Fitting a minibinder to MTH_609

One leucine on a strand of MTH_609, a UPF0179 protein from Methanothermobacter thermautotrophicus, offered a binder both a backbone to hydrogen-bond with and a greasy side chain to cover. A 94-residue minibinder was modelled against this site and then altered, each trial being compared with the best version so far, the working design. All structures were generated by a model, and effects on binding were predicted by scoring them, not measured.

Target sequence: MITLIGEKLARKGSMFLFCGPAEKCRDCRFQPTCIAPLEEGRVYHINEVKDRYQRCPIHLGERVRVVDVEKANIEVLIDSKRAFEGSVISFEFPDCDVECSMRDLCFPEGVMEGDRCRIVKNLGKPGKQCPAGNELRRVLLRPLDKK

Starting binder sequence: MRIYVSLDDAELLNFEYEEDGDSVSLYIEVEVRGIVYRFSMRASDGLTIIKVTYPGRTRTYYAQIPADSEDLLRAFLRFVERFLRRRYRGFRIQ

Predicted complex (target, then binder):
Amino acid sequence: MITLIGEKLARKGSMFLFCGPAEKCRDCRFQPTCIAPLEEGRVYHINEVKDRYQRCPIHLGERVRVVDVEKANIEVLIDSKRAFEGSVISFEFPDCDVECSMRDLCFPEGVMEGDRCRIVKNLGKPGKQCPAGNELRRVLLRPLDKK
Amino acid sequence: MRIYVSLDDAELLNFEYEEDGDSVSLYIEVEVRGIVYRFSMRASDGLTIIKVTYPGRTRTYYAQIPADSEDLLRAFLRFVERFLRRRYRGFRIQ
Repeated sequence: MITLIGEKLARKGSMFLFCGPAEKCRDCRFQPTCIAPLEEGRVYHINEVKDRYQRCPIHLGERVRVVDVEKANIEVLIDSKRAFEGSVISFEFPDCDVECSMRDLCFPEGVMEGDRCRIVKNLGKPGKQCPAGNELRRVLLRPLDKK
Repeated sequence: MRIYVSLDDAELLNFEYEEDGDSVSLYIEVEVRGIVYRFSMRASDGLTIIKVTYPGRTRTYYAQIPADSEDLLRAFLRFVERFLRRRYRGFRIQ
């Protein structure tokens, strides 16, 4: 999809976190391109940087660059019984309060409770045992667009 | 102008805001169940970086935030709330 991002973020193959619009963006003529295609709290991967730009007064007068982006694939740990490559799951954060070295993969940025996600790839077993005794798999998830 | 957290086992430990020329820096420190989470955001020179630090972990995010300084604070608080609420149900910050 096409959007507009800060010039210094606009690098092919890079990722960014969309942190939401400013209030002034509601009335901006570029809102349907710059803001509306994006979801707050999502991580996006930059597929292509275009030669076109606009001026954005909110970015302190700097340029916003036209880019082609997609939702990033997010590495997560899920129950091994759900880790079927190509399938679609409803993502839920685990109800787990155990501190462990893998916790960030169980509570990832860029995925939200109830998201429909495609399992893009099964990456196999984690490198460490789950201290709560769960059998987990590393996967790449792609959050799907809402209908 | 007050920032507070809403969860029984959570406490706001520190809040700092600094604006220096074209640069904005924000810092929030929250303790939840004995774990201290340190959040920073620096918007400078057309680039915004959010960093989260807690025991044994550092996470860095390149952020797209089309915001002036007031909107930056609101966006940062929403990020902090999202980060902590996924880990601790019912966490709020405002």

That leucine was Leu17. The binder's fifth strand paired with it through the backbones of Tyr62 and Gln64. Nearby, arginines on the binder's helix formed salt bridges with the target's Glu40, Asp104 and Glu109.

The first trial put proline in place of the binder's Tyr62 and isoleucine in place of Pro66, and predicted binding was essentially unchanged. Position 62 lost its packing against target Leu9 but kept its backbone bond to Leu17. In the following loop, Ile66 left target Pro21 for Cys25 and Ile58 and made a backbone bond to Ala22. Gains and losses may have cancelled, and neither replacement was kept.

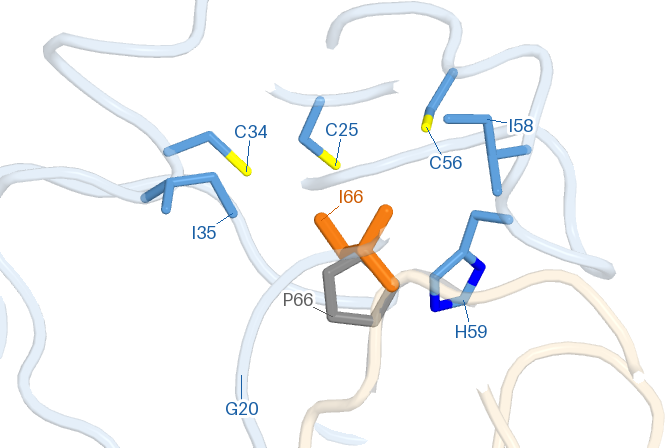
Isoleucine (orange) in place of Pro66 (gray), with target residues including Cys25 and Ile58 in blue. In every panel, a dashed line is a polar contact in that particular model; the text goes by what most predictions agree on, which may be fewer bonds.

Next came isoleucine in place of Tyr62, tyrosine in place of Ala67 and valine in place of Asp71, which together scored about level with the working design. The loop's Tyr67 reached target His59 and Leu60 and bonded to the backbone of Ile58. However, Ile62 lost target Leu9, and Val71 on the helix could not keep aspartate's hydrogen bond to target Glu23. The starting design stayed.

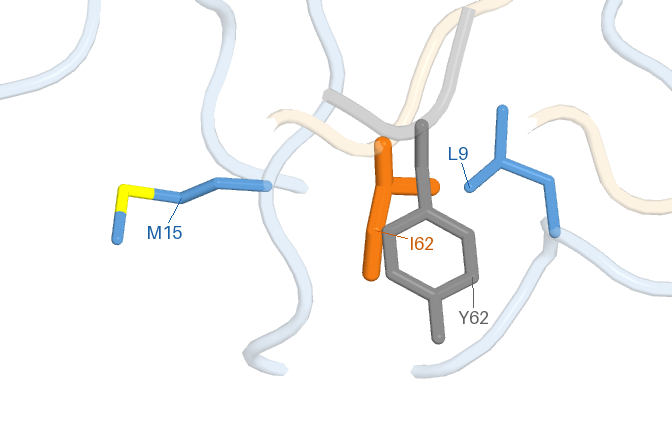
Isoleucine in place of Tyr62, beside target Leu9 and Met15.

With phenylalanine in place of Gln64 and serine in place of Arg78, the binder was predicted to bind worse. Glutamine had nestled among the target's Ile5, Leu9, Phe16 and Phe18 while hydrogen-bonding to Gly6 and His59. Phenylalanine touched more hydrophobic residues but lacked those polar bonds. On the helix, Ser78 had only a hydrogen bond to target Glu40 where arginine had a salt bridge. Either loss could explain the result.

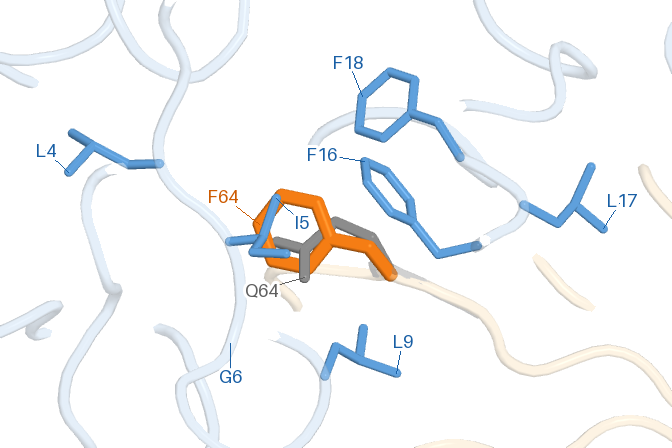
Phenylalanine in place of Gln64, among target Ile5, Gly6, Leu9, Phe16 and Phe18.

Tryptophan in place of Ala63, with lysine in place of Phe79, scored far below the working design. The strand's Ala63 had only grazed target Leu9, Leu17 and Cys19, while the helix's Phe79 rested on Leu17. The altered binder could not be placed reliably, so its contacts are unknown. Crowding by the large ring or a charge beside the leucine might have been responsible.

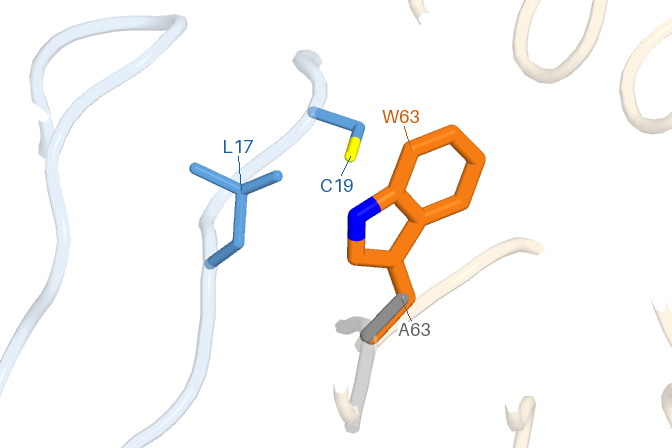
Tryptophan in place of Ala63, with target Leu17 and Cys19.

Proline in place of Asp8, valine in place of Ile65 and leucine in place of Ile93 improved predicted binding. All lay in binder loops. Val65 touched target Cys19 as isoleucine had, and the other two had no consistent contact with the target before or after. Elsewhere, binder Leu47 reached target Lys8, while binder Arg78 and Arg82 lost some contacts. These shifts did not clearly explain the gain. This became the working design.

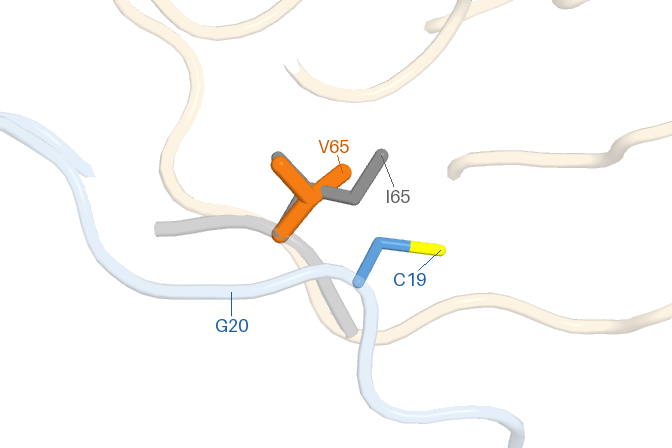
Valine in place of Ile65, near target Cys19 and Gly20.

Methionine in place of Thr48, paired with isoleucine in place of Tyr62, was expected to hurt badly. On the fourth strand, Met48 reached target Cys19, where threonine had made no lasting contact. Ile62 again lost target Leu9, and binder Asp45 came near the like-charged target Glu62. Since Ile62 had appeared in a neutral trial, suspicion fell on methionine, though it was never tested alone.

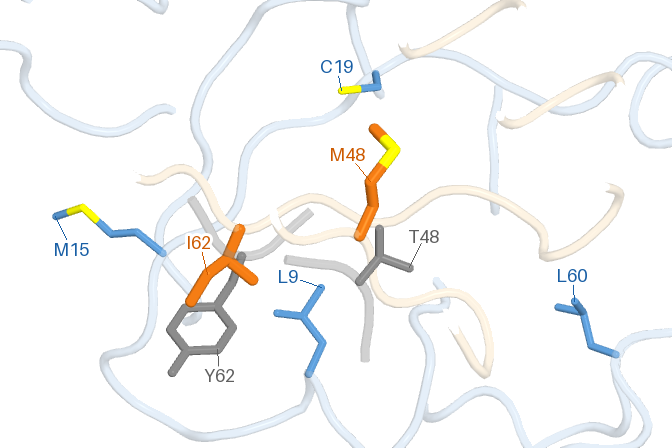
Isoleucine in place of Tyr62 and methionine in place of Thr48, with target Leu9, Met15, Cys19 and Leu60.

The next trial put phenylalanine in place of Ala43, tyrosine in place of Val65 and tryptophan in place of Ala67, and it was inferior by the score. Phe43, on the third strand, leaned on target Leu60, which alanine had hardly reached. Tyr65 left target Cys19 for a patch including Phe18, Cys25 and Ile35. But Trp67 lost alanine's backbone bond to target Ile58, and binder Pro66 came away from target Pro21 and Ala22. The rings may have displaced the loop.

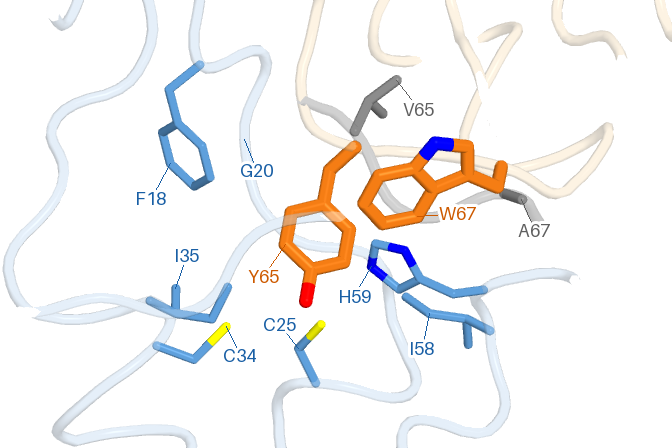
Tyrosine in place of Val65 and tryptophan in place of Ala67, with target Phe18, Cys25, Ile35, Ile58 and His59.

Predicted binding was sharply reduced by tryptophan in place of Asp22 and isoleucine in place of Gln64. Loop position 22 lost only a marginal touch on target Leu60. Ile64 preserved the hydrophobic packing and strand pairing but could not hydrogen-bond to target Gly6 or His59. Phenylalanine had shared that limitation, suggesting that glutamine's amide mattered, although neither trial isolated it.

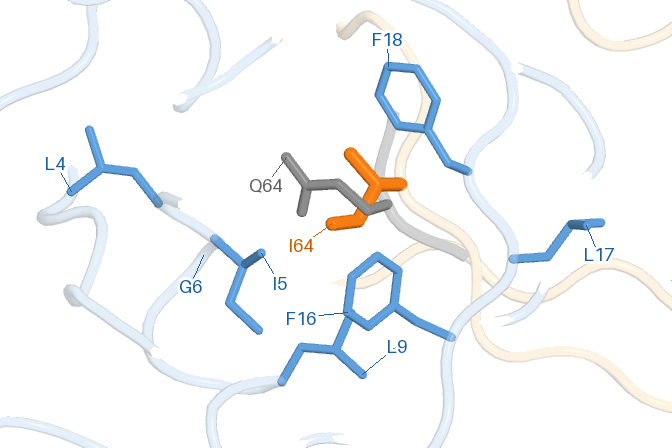
Isoleucine in place of Gln64, among target Ile5, Gly6, Leu9, Phe16 and Phe18.

Tryptophan in place of Arg57 and phenylalanine in place of Arg89 left the score about where it was. On the fifth strand, Trp57 still lay against target Asp104 but gave up the salt bridge and a hydrogen bond to Ser101. Loop position 89 stayed out of the interface. New bonds elsewhere, such as binder Arg33 to target Asp97, may have compensated. The pair was not adopted.

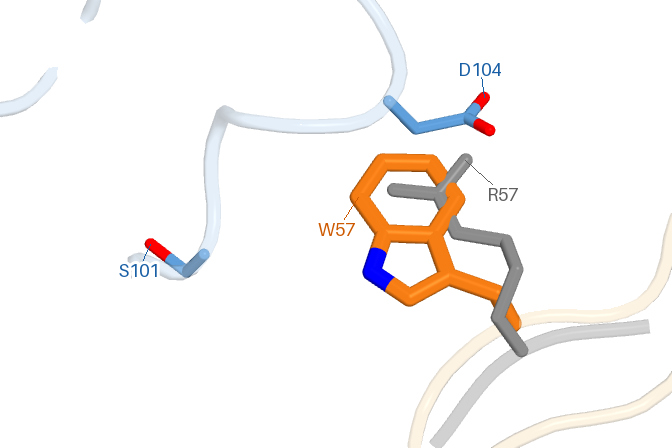
Tryptophan in place of Arg57, beside target Ser101 and Asp104.

A design with methionine in place of both Ala63 and Val65, and histidine in place of Tyr88, was predicted to bind far worse. Met63 pressed on target Leu17 and Cys19, Met65 stayed on Cys19, and loop position 88 remained uninvolved. Meanwhile, binder Tyr61 lost its contact with target Leu17. As with the earlier tryptophan, bulk at position 63 may have disturbed the paired strands.

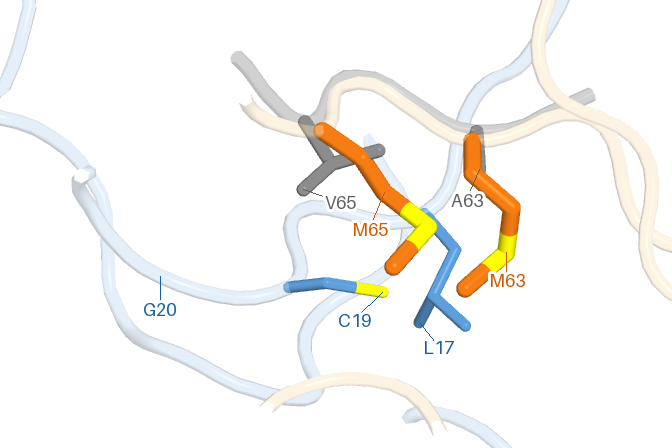
Methionine in place of both Ala63 and Val65, near target Leu17, Cys19 and Gly20.

Asparagine in place of Arg59, with glycine in place of Ala67, scored slightly above the working design. The strand's Asn59 gave up a salt bridge to target Asp104. Gly67 traded packing on target His59 and Leu60, and the bond to Ile58, for a backbone bond to His59. Binder Pro66 settled against target Phe18 and Cys25, perhaps helped by glycine's flexibility. Both replacements were carried forward.

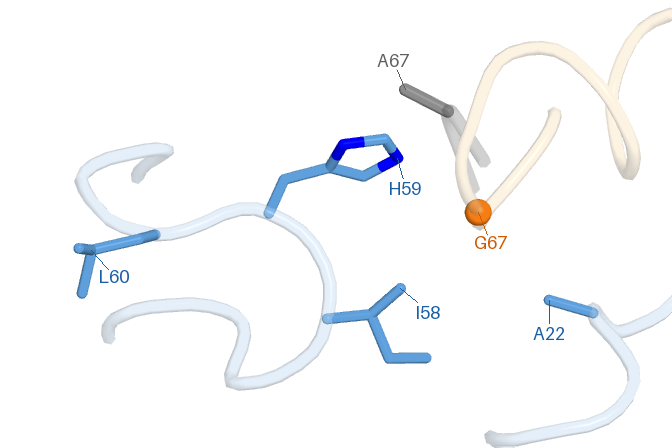
Glycine in place of Ala67, with target Ala22, Ile58, His59 and Leu60.

Leucine in place of Asn59 and alanine in place of Tyr62 made little difference to predicted binding. Leu59 lay more fully against target Asp104 than asparagine had. Ala62 lost target Leu9 but kept the bond to Leu17, suggesting that the backbone mattered more here than the ring. The working design stood.

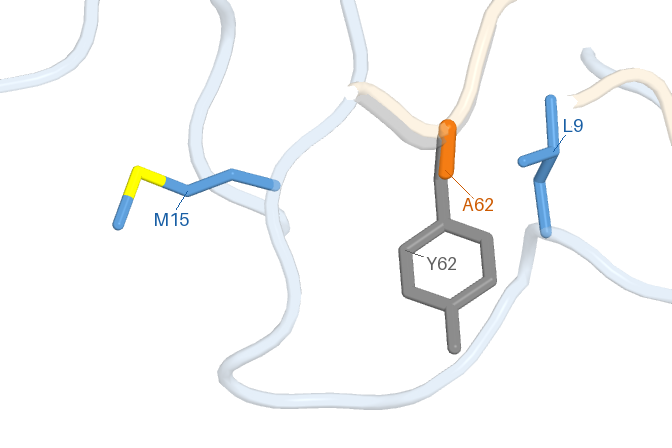
Alanine in place of Tyr62, beside target Leu9 and Met15.

Alanine in place of both Pro55 and Pro66 was slightly superior by the score. In its loop, Ala55 gained a contact with target Glu99, while Ala66 shifted from target Phe18 and Cys25 to Ile58 and His59. Binder Arg57 formed a salt bridge with target Glu99, and binder Gln64 regained its bond to target His59. Removing the rigid prolines may have let the loops adjust, and both alanines were kept.

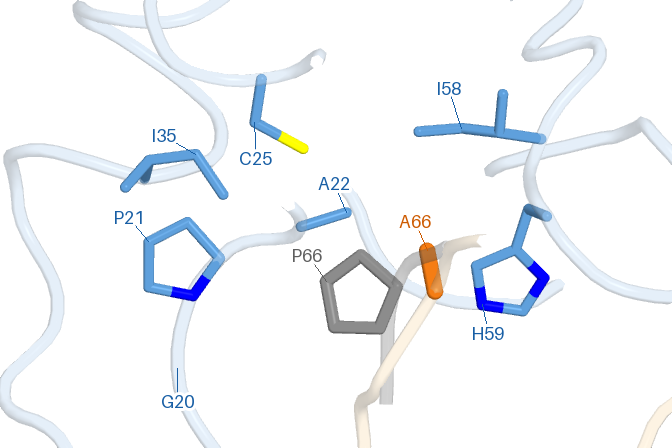
Alanine in place of Pro66, with target Pro21, Cys25, Ile58 and His59.

With glutamate in place of Arg42 and tryptophan in place of Phe83, predicted binding was about the same. Position 42, on the third strand, engaged the target with neither charge. On the helix, Trp83 merely brushed target Asp104 and Glu109, as phenylalanine had. Neither replacement was retained.

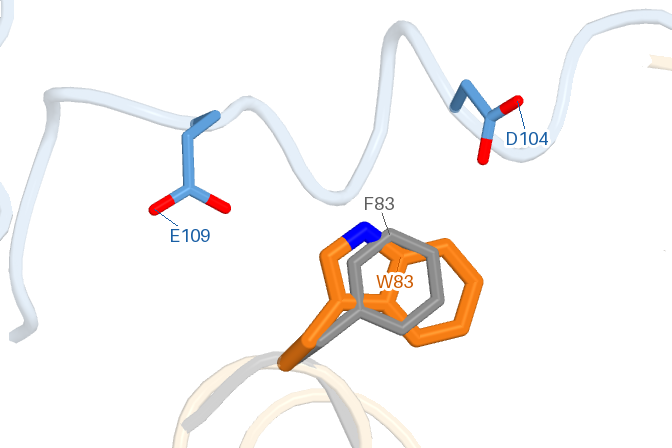
Tryptophan in place of Phe83, near target Asp104 and Glu109.

The best design overall carried Pro8, Ala55, Asn59, Val65, Ala66, Gly67 and Leu93. Its interface was modelled with confidence, and it was predicted to bind far better than the start.

Final binder sequence: MRIYVSLPDAELLNFEYEEDGDSVSLYIEVEVRGIVYRFSMRASDGLTIIKVTYAGRTNTYYAQVAGDSEDLLRAFLRFVERFLRRRYRGFRLQ

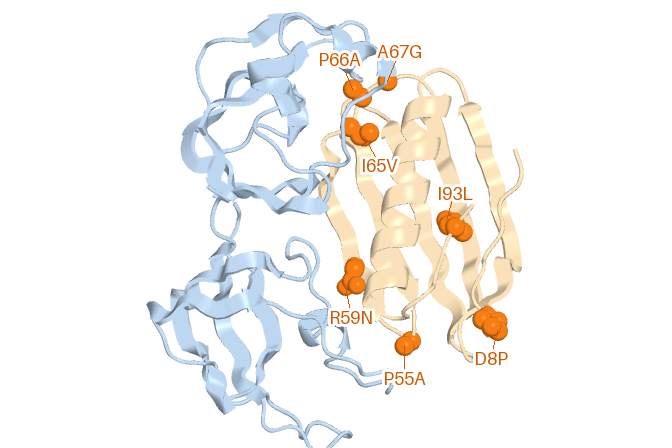
The final complex, with the target pale blue, the binder pale orange and side chains that differ from the start as orange spheres.

The predictions favored a binder strand paired with target Leu17 and Cys19 through positions 62 and 64. Glutamine suited position 64, combining packing with hydrogen bonds, whereas position 62 appeared to tolerate varied side chains. Binder Tyr61 and Phe79 gave the target's leucine an aromatic cover, and arginines at 57, 78, 82, 86 and 87 met the target's acidic residues, though Arg57 seemed replaceable. In the loop at 65 to 67, the preferred residues were small: valine, alanine and glycine. The disfavored combinations added bulk at 48, 63 or 65, made 64 purely hydrophobic, removed the charge at 78 or introduced one at 79. Because the replacements came in groups, each of these preferences remains an inference.